# Nanobody variants against a WXG100 family protein

The target was a WXG100 family type VII secretion target from Verrucomicrobiota, possibly a single domain of the full protein. Its site was almost entirely helical, with leucine, valine and isoleucine side chains lying among polar and charged ones.

Target sequence: MTGAQNRLLGLLKDLQAHWDRTRECWRDDKALEFEQRFLNELTSQVNQTIAALDTLERVLQQIRRDCE

Starting nanobody, a VHH of 126 residues: EVQLVESGGGLVQPGGSLRLSCAASGRSYDIPAMAWYRQAPGKGRELVAGITDGGSTVYADSVKGRFTISRDNAKNTLYLQMNSLRPEDTAVYYCAARVVLLSVSALQLEEAYAYWGQGTLVTVSS

Here is the predicted structure of the unmutated complex.
Amino acid sequence: MTGAQNRLLGLLKDLQAHWDRTRECWRDDKALEFEQRFLNELTSQVNQTIAALDTLERVLQQIRRDCE
Amino acid sequence: EVQLVESGGGLVQPGGSLRLSCAASGRSYDIPAMAWYRQAPGKGRELVAGITDGGSTVYADSVKGRFTISRDNAKNTLYLQMNSLRPEDTAVYYCAARVVLLSVSALQLEEAYAYWGQGTLVTVSS
């Protein structure tokens, strides 16, 4: 589970770098709309997914302790 | 996982000051953004201020000039200095964190903060 969260964070860092490069030449109203409509929504979903994976990891650890 | 614990709430007279603290612990994620939210009795939760790990900030209009958000990245601690307090500032204050931020414009998106503290009560009353 920790590996999955770190891989997601790494992918989002790569996306940030691509977006930063794109913003150097694309700065109109459509670029702002793309950021607000797609990138902000994507990052909101990734934040929630990472938190859910943290919760799942905790639950699985408790289950393993109960089996010991 | 990120765990957030607020402190510093209490009773204060109008015109007074309080400093809230929020300690972040748990996993060793980078935390690119943290924020303070508040919820007054019978009202919805609202953003008070947000801050990035690079120091960019956003403030609600109702607190500009009176409140200052800051953070200590080495200690993973968030602060809110509240000056010139008014009765309408009475609320439960929540610390929130997110682990992904692509744009400073997203600091105010409540749904993106996935980690929340338990809240600390601030009462401003004479």

Numbering runs sequentially along each chain and follows no antibody scheme. All structures and effects on binding were computed predictions, and none was measured.

The starting binder engaged the site mainly through CDR3, which contained every position from 98 to 115 discussed here. Its CDR1 contributed Y29, and its framework residue E1 formed a salt bridge with target R58. Each candidate was built on and compared with the template, the best design up to that point.

## Y29R and S103M

Binder Y29 lay against target Q5, L9, I50 and D54, hydrogen bonding to the last, while binder S103 hydrogen bonded to target E35. Y29R with S103M appeared to impair predicted binding. The candidate could not be placed reliably, leaving no new contacts to interpret. Arginine may have suited the leucine and isoleucine poorly, and methionine lacked serine's hydroxyl.

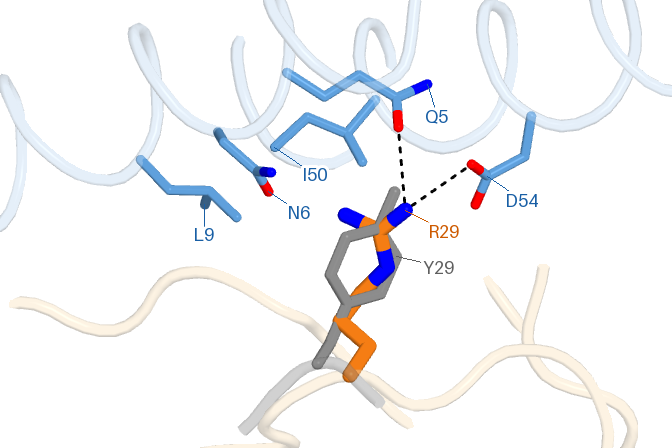
Y29R near target Q5, L9, I50 and D54, with the old side chain gray, the new one orange and target residues blue. Only one of the repeated predictions is pictured each time, with dashes for its possible hydrogen bonds; only those that persist from model to model count as bonds in the text.

## V99A and A106G

Binder V99 rested on target L9 and I50, its backbone bonded to N47, whereas binder A106 only grazed target N40. The V99A, A106G form was predicted to perform worse than the template. Its position on the target was uncertain. Lost hydrophobic surface or a more flexible loop could have been responsible.

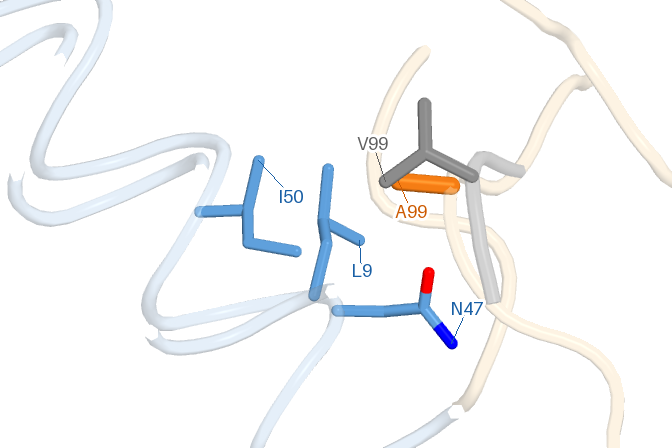
V99A beside target L9, N47 and I50.

## L109H and Y115N

Binder L109 leaned on target N40, and binder Y115 covered target A51 while hydrogen bonding to D54. With L109H and Y115N, modelled binding weakened. No dependable arrangement emerged, though asparagine was probably too short to replace both of the tyrosine's interactions.

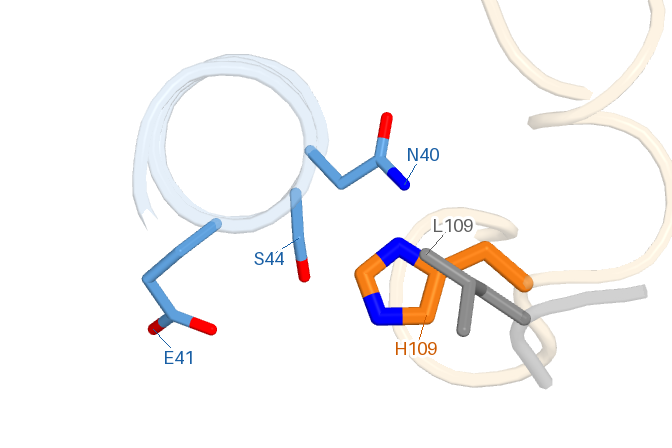
L109H beside target N40, E41 and S44.

## Y29L and D30S

Both mutations fell in CDR1, where Y29 spanned target Q5, L9, I50 and D54, and binder D30 brushed target K13. The computed outlook for Y29L with D30S was likely negative. The complex was poorly defined, so losing the aromatic ring and losing a negative charge near the lysine both remained possible causes.

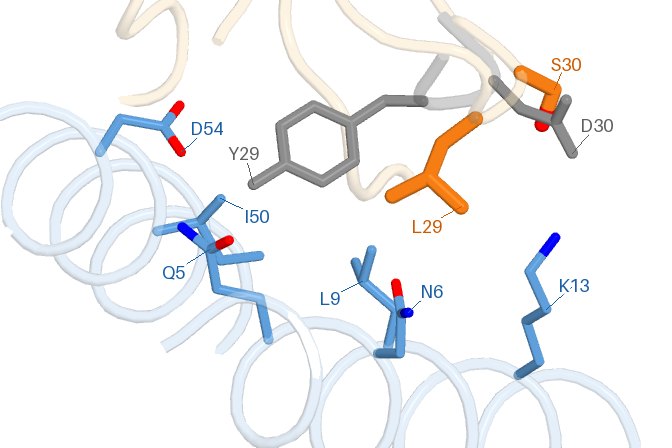
Y29L and D30S with target Q5, L9, K13, I50 and D54.

## Y29N and E111L

This candidate replaced the same tyrosine along with binder E111, whose backbone hydrogen bonded to target S44 and Q48. With Y29N and E111L, predicted binding came out weaker than for the template. There was no trustworthy placement to explain why, although leucine may have been a poor match for those polar neighbours.

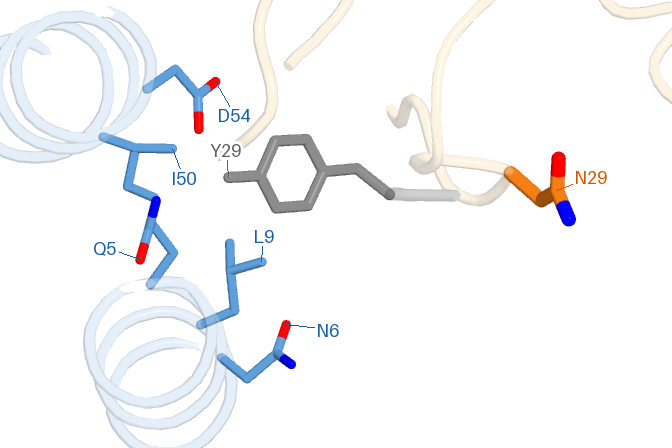
Y29N, laid onto the template's pose, near target Q5, L9, I50 and D54.

## S105T and A114L

Binder S105 made glancing contact with target E35 and N40, and binder A114 sat against target N47 and Q48. S105T with A114L appeared to impair modelled binding. The binding geometry was unresolved. Both mutations added bulk beside polar residues, so crowding was plausible at either site.

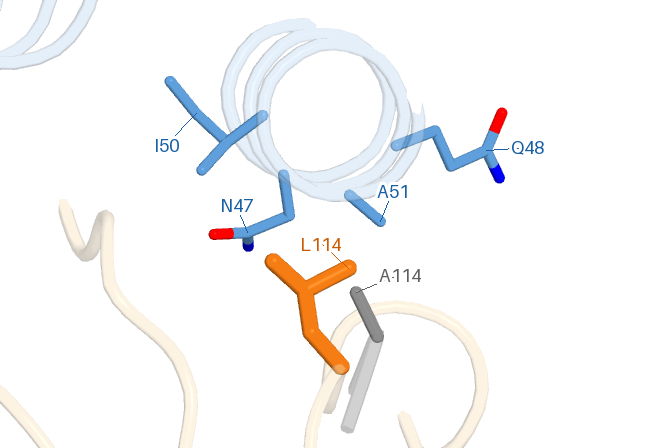
A114L among target N47, Q48, I50 and A51.

## R98Y and S103T

Binder R98 hydrogen bonded to target T43, as binder S103 did to target E35. The R98Y, S103T form performed worse than the template in the prediction. It found no convincing position, perhaps because the loop could not accommodate the ring or the branched threonine.

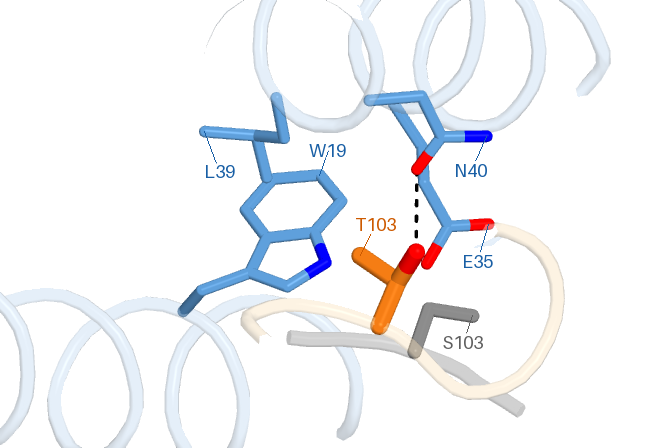
S103T near target W19, E35, L39 and N40.

## R98M and S103G

Here the same binder positions gave up the side chains that bonded to target T43 and E35. With R98M and S103G, predicted binding improved greatly, and this candidate became the template.

The new residues themselves made only slight contact, M98 with target T43 and N47, and G103 with target W19, E35 and N40. Elsewhere, binder V99 gained a backbone hydrogen bond to target K13, and binder L102 reached target L42. Binder V100 shifted its packing from target T43 and N47 to V46, while binder Y29 left target Q5. Glycine's flexibility, the removal of arginine's charge, or both may have let the loop settle onto the hydrophobic surface.

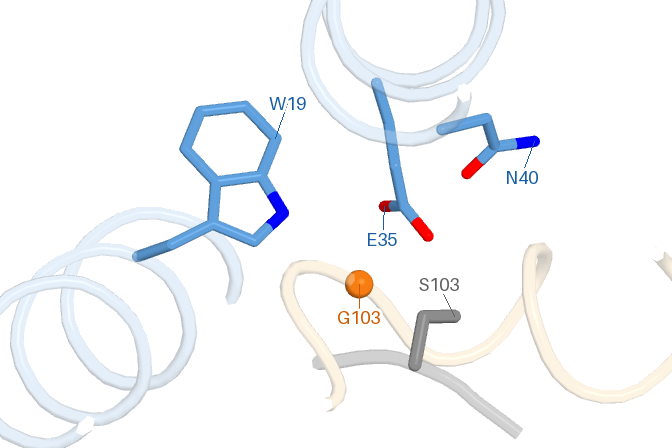
S103G near target W19, E35 and N40.

## S105R and A106D

In the new template, binder S105 hydrogen bonded to target E35 and N40, and binder A106 rested on target T43. The predicted outlook for S105R with A106D was likely negative. D106 added a hydrogen bond to target T43, but R105 held no lasting contact. Binder V99 also lost its bond to target K13, and binder L102 lost target L15 and its backbone bond to T43. Arginine probably could not fit where serine had, despite the nearby glutamate.

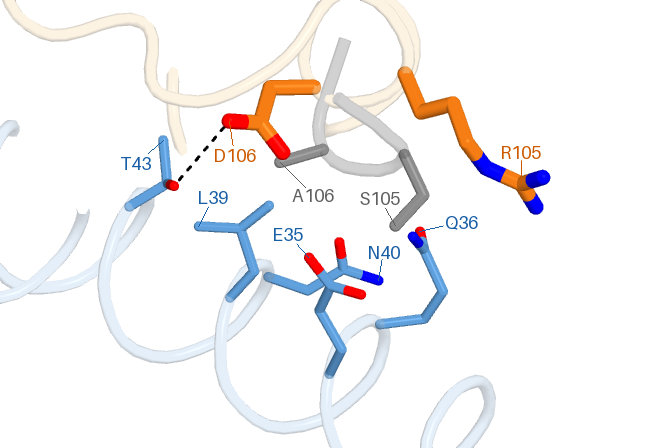
S105R and A106D with target E35, N40 and T43.

## V100P and V104Y

Binder V100 lay against target L12 and V46 with a backbone bond to N47, and the backbone of binder V104 bonded to target E35. With V100P and V104Y, computed binding came out weaker than for the template. Both new residues kept those contacts, and P100 added target L9. However, binder V99 traded target I50 and its K13 bond for L9, suggesting that proline may have distorted the adjoining backbone.

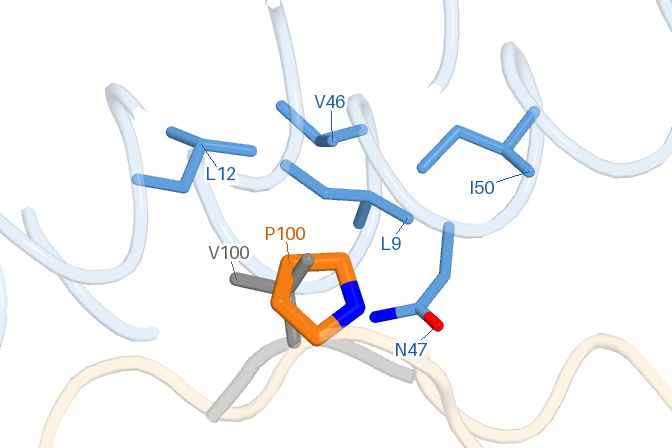
V100P among target L9, L12, V46, N47 and I50.

## G103T and A112L

Binder G103 skimmed target W19, E35 and N40, while binder A112 sat on target T43 and S44. G103T with A112L appeared to impair predicted binding severely. L112 kept alanine's partners, and T103 pressed against target W19 and hydrogen bonded to E35 and N40. Binder R27 gained target Q5 and D54, but binder Y29 lost target D54 and binder V99 lost target K13. The added bulk may have displaced the binder at a cost the new bonds could not repay.

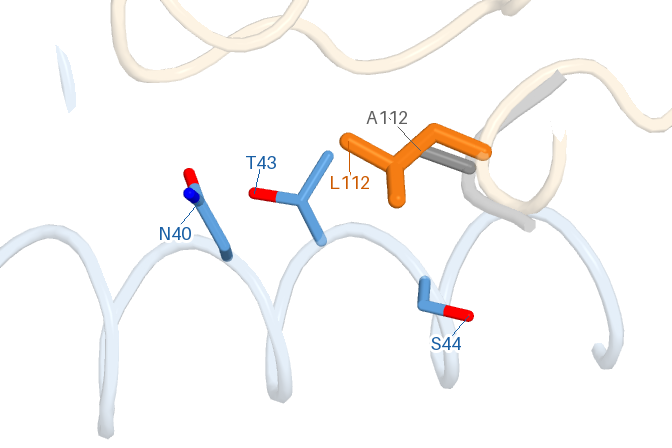
A112L beside target N40, T43 and S44.

## L102S and A112T

Binder L102 nestled among target L12, L15, Q16, L42 and T43, and binder A112 met target T43 and S44. The L102S, A112T form was expected to perform worse than the template. S102 hydrogen bonded to target Q16 and N40 and still touched T43, but lost the leucines, while T112 retained only target S44. Binder E111 also came close to the like-charged target E41. Lost hydrophobic burial was a likely cause, though it was not isolated.

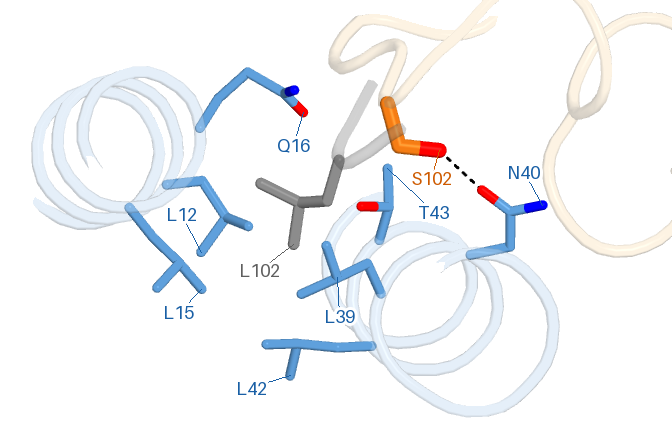
L102S among target L12, L15, Q16, N40, L42 and T43.

## Y29N and V100N

Binder Y29 now contacted target L9, I50 and D54, and binder V100 contacted target L12, V46 and N47. With Y29N and V100N, modelled binding held steady, and the template was retained. N29 had no persistent partner, whereas N100 preserved valine's contacts. Binder M98 and A112 picked up target N47. Y29N had earlier belonged to a losing pair, so either its partner had been at fault or the altered CDR3 depended less on the tyrosine.

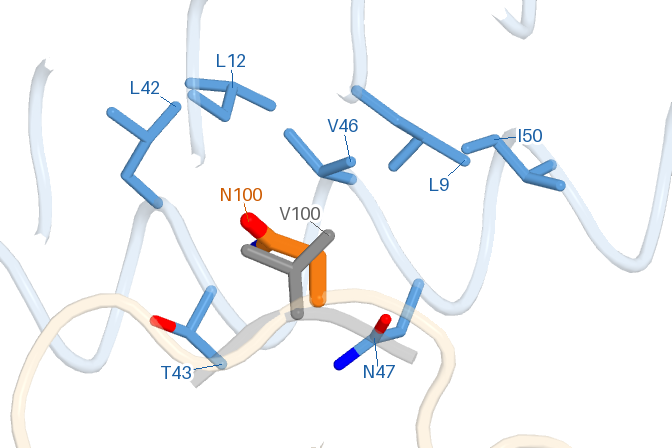
V100N near target L12, V46 and N47.

## Y29F and V100T

These mutations removed the binder hydroxyl that bonded to target D54 and introduced one beside target L12 and V46. The computed outlook for Y29F with V100T was likely neutral, and the template stayed. F29 made no stable contact, while T100 kept target V46 and the backbone bond to N47. Binder R27 gained a hydrogen bond to target Q5. Again, the tyrosine's contacts seemed dispensable in this background.

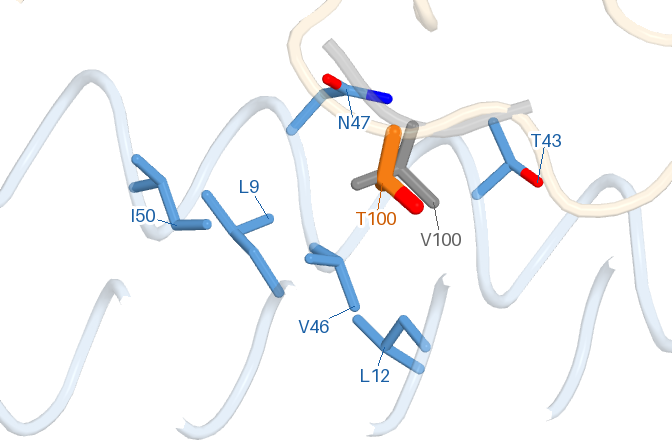
V100T near target L12, V46 and N47.

## V104R and E111T

Both binder residues had bonded through their backbones, V104 to target E35 and E111 to target S44 and Q48. With V104R and E111T, predicted binding came out stronger than for the template, and both mutations were carried forward.

T111 kept the backbone bonds and added a side-chain hydrogen bond to target S44, whereas R104 only grazed target E35. In CDR1, Y29 reached target M1 and the D30 backbone bonded to target K13. The new hydroxyl may have helped, as may a more positive loop near target E35 and E41, but neither mutation was tested alone.

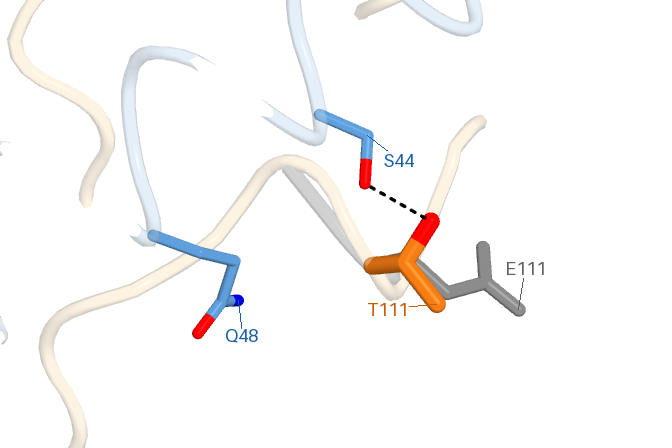
E111T beside target S44 and Q48.

## V99S and S105I

Binder V99 rested on target I50 with backbone bonds to K13 and N47, and binder S105 bonded to target E35 and N40. V99S with S105I appeared to impair computed binding severely. No reliable complex was obtained. The chemistry was probably mismatched, with a hydroxyl facing a hydrophobic patch and a hydrocarbon facing hydrogen-bonding groups.

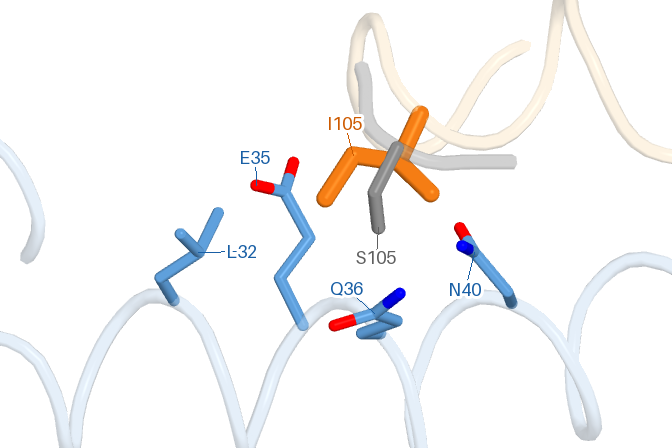
S105I near target L32, E35, Q36 and N40.

## D30W and A114M

The backbone of binder D30 bonded to target K13, and binder A114 lay against target N47 and Q48. The D30W, A114M form was predicted to perform worse than the template. W30 leaned on the lysine without that bond, and M114 extended to target A51. Binder T111 lost its backbone bond to target Q48, and binder Y29 left target M1. The larger side chains may have held the backbone away from the target.

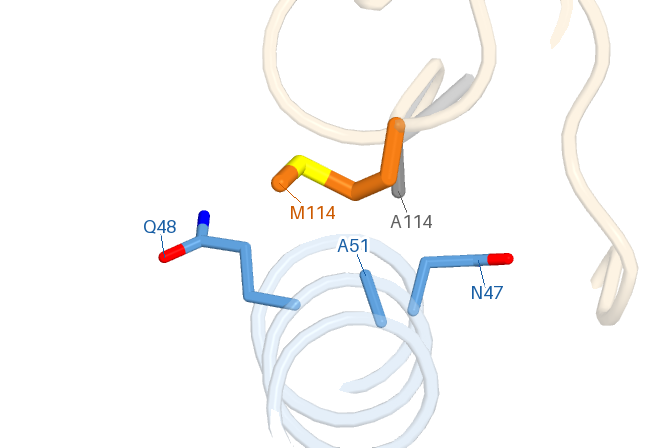
A114M beside target N47, Q48 and A51.

## T111V and A114D

Binder T111 hydrogen bonded to target S44 and Q48, close to where binder A114 met target N47 and Q48. With T111V and A114D, modelled binding weakened sharply. The candidate's placement was too uncertain to read contacts from. Valine kept threonine's shape without its hydroxyl, and aspartate may have buried a charge, so either could have contributed.

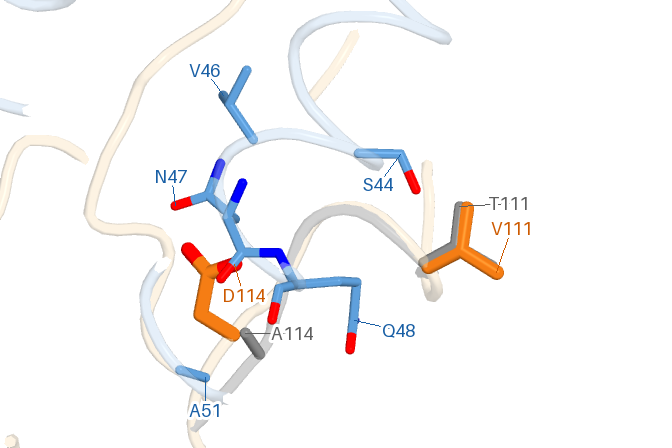
T111V and A114D, laid onto the template's pose, with target S44, N47, Q48 and A51.

## L101V and A112V

The backbone of binder L101 bonded to target Q16, and binder A112 touched target T43. The predicted outlook for L101V with A112V was likely negative. V112 added target S44, but V101 lost the bond and only brushed target Q16 and T43. Binder D30 and V99 both lost their bonds to target K13. Branching close to the backbone may have shifted the loop.

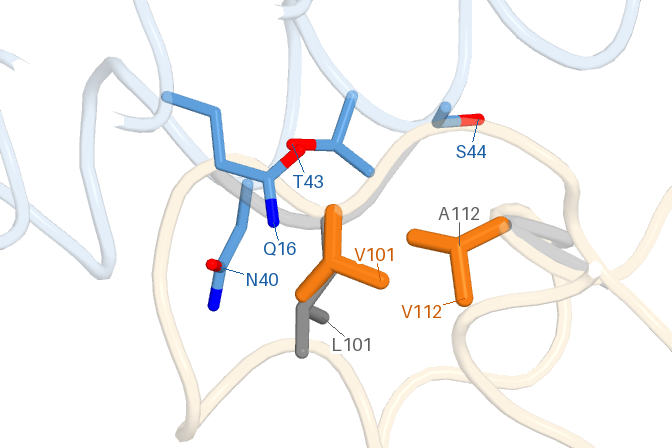
A112V and L101V with target Q16, N40, T43 and S44.

## The best design and what the target favored

The best design carried R98M, S103G, V104R and E111T. Its predicted binding ranked far above that of the start, and its interface was modelled with moderate confidence.

Final sequence: EVQLVESGGGLVQPGGSLRLSCAASGRSYDIPAMAWYRQAPGKGRELVAGITDGGSTVYADSVKGRFTISRDNAKNTLYLQMNSLRPEDTAVYYCAAMVVLLGRSALQLETAYAYWGQGTLVTVSS

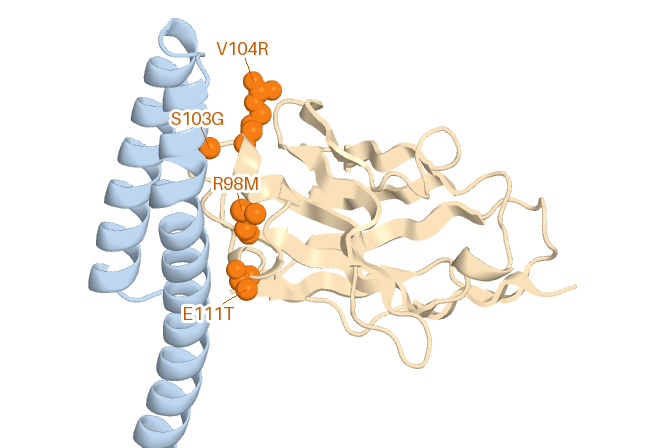
The final complex, with the target pale blue, the binder pale orange and side chains that differ from the start as orange spheres.

Because mutations always came in pairs, preferences at single positions remained inferences. The predictions favored a CDR3 that laid hydrophobic side chains on the helices: V99 on target I50, V100 on target L12 and V46, and L102 on target L15 and L42. Backbone hydrogen bonds from that stretch to target K13, Q16, T43 and N47 accompanied the packing. Binder position 100 tolerated asparagine and threonine, but candidates with proline there, or smaller residues at 99 or 102, fared worse.

Against the polar surface, the predictions favored small binder residues: glycine at 103 together with M98, serine at 105 for target E35 and N40, threonine at 111 for target S44 together with R104, and alanine at 106, 112 and 114. Binder L109 met target N40, while binder E1, Y29 and Y115 gathered around target D54, although Y29 was replaceable once CDR3 had changed.

The predictions argued against enlarging binder positions 103, 105, 112 and 114, and against a purely hydrophobic side chain at 111. Overall, they favored keeping the loop's backbone close to the helices over adding contacts with bulkier side chains.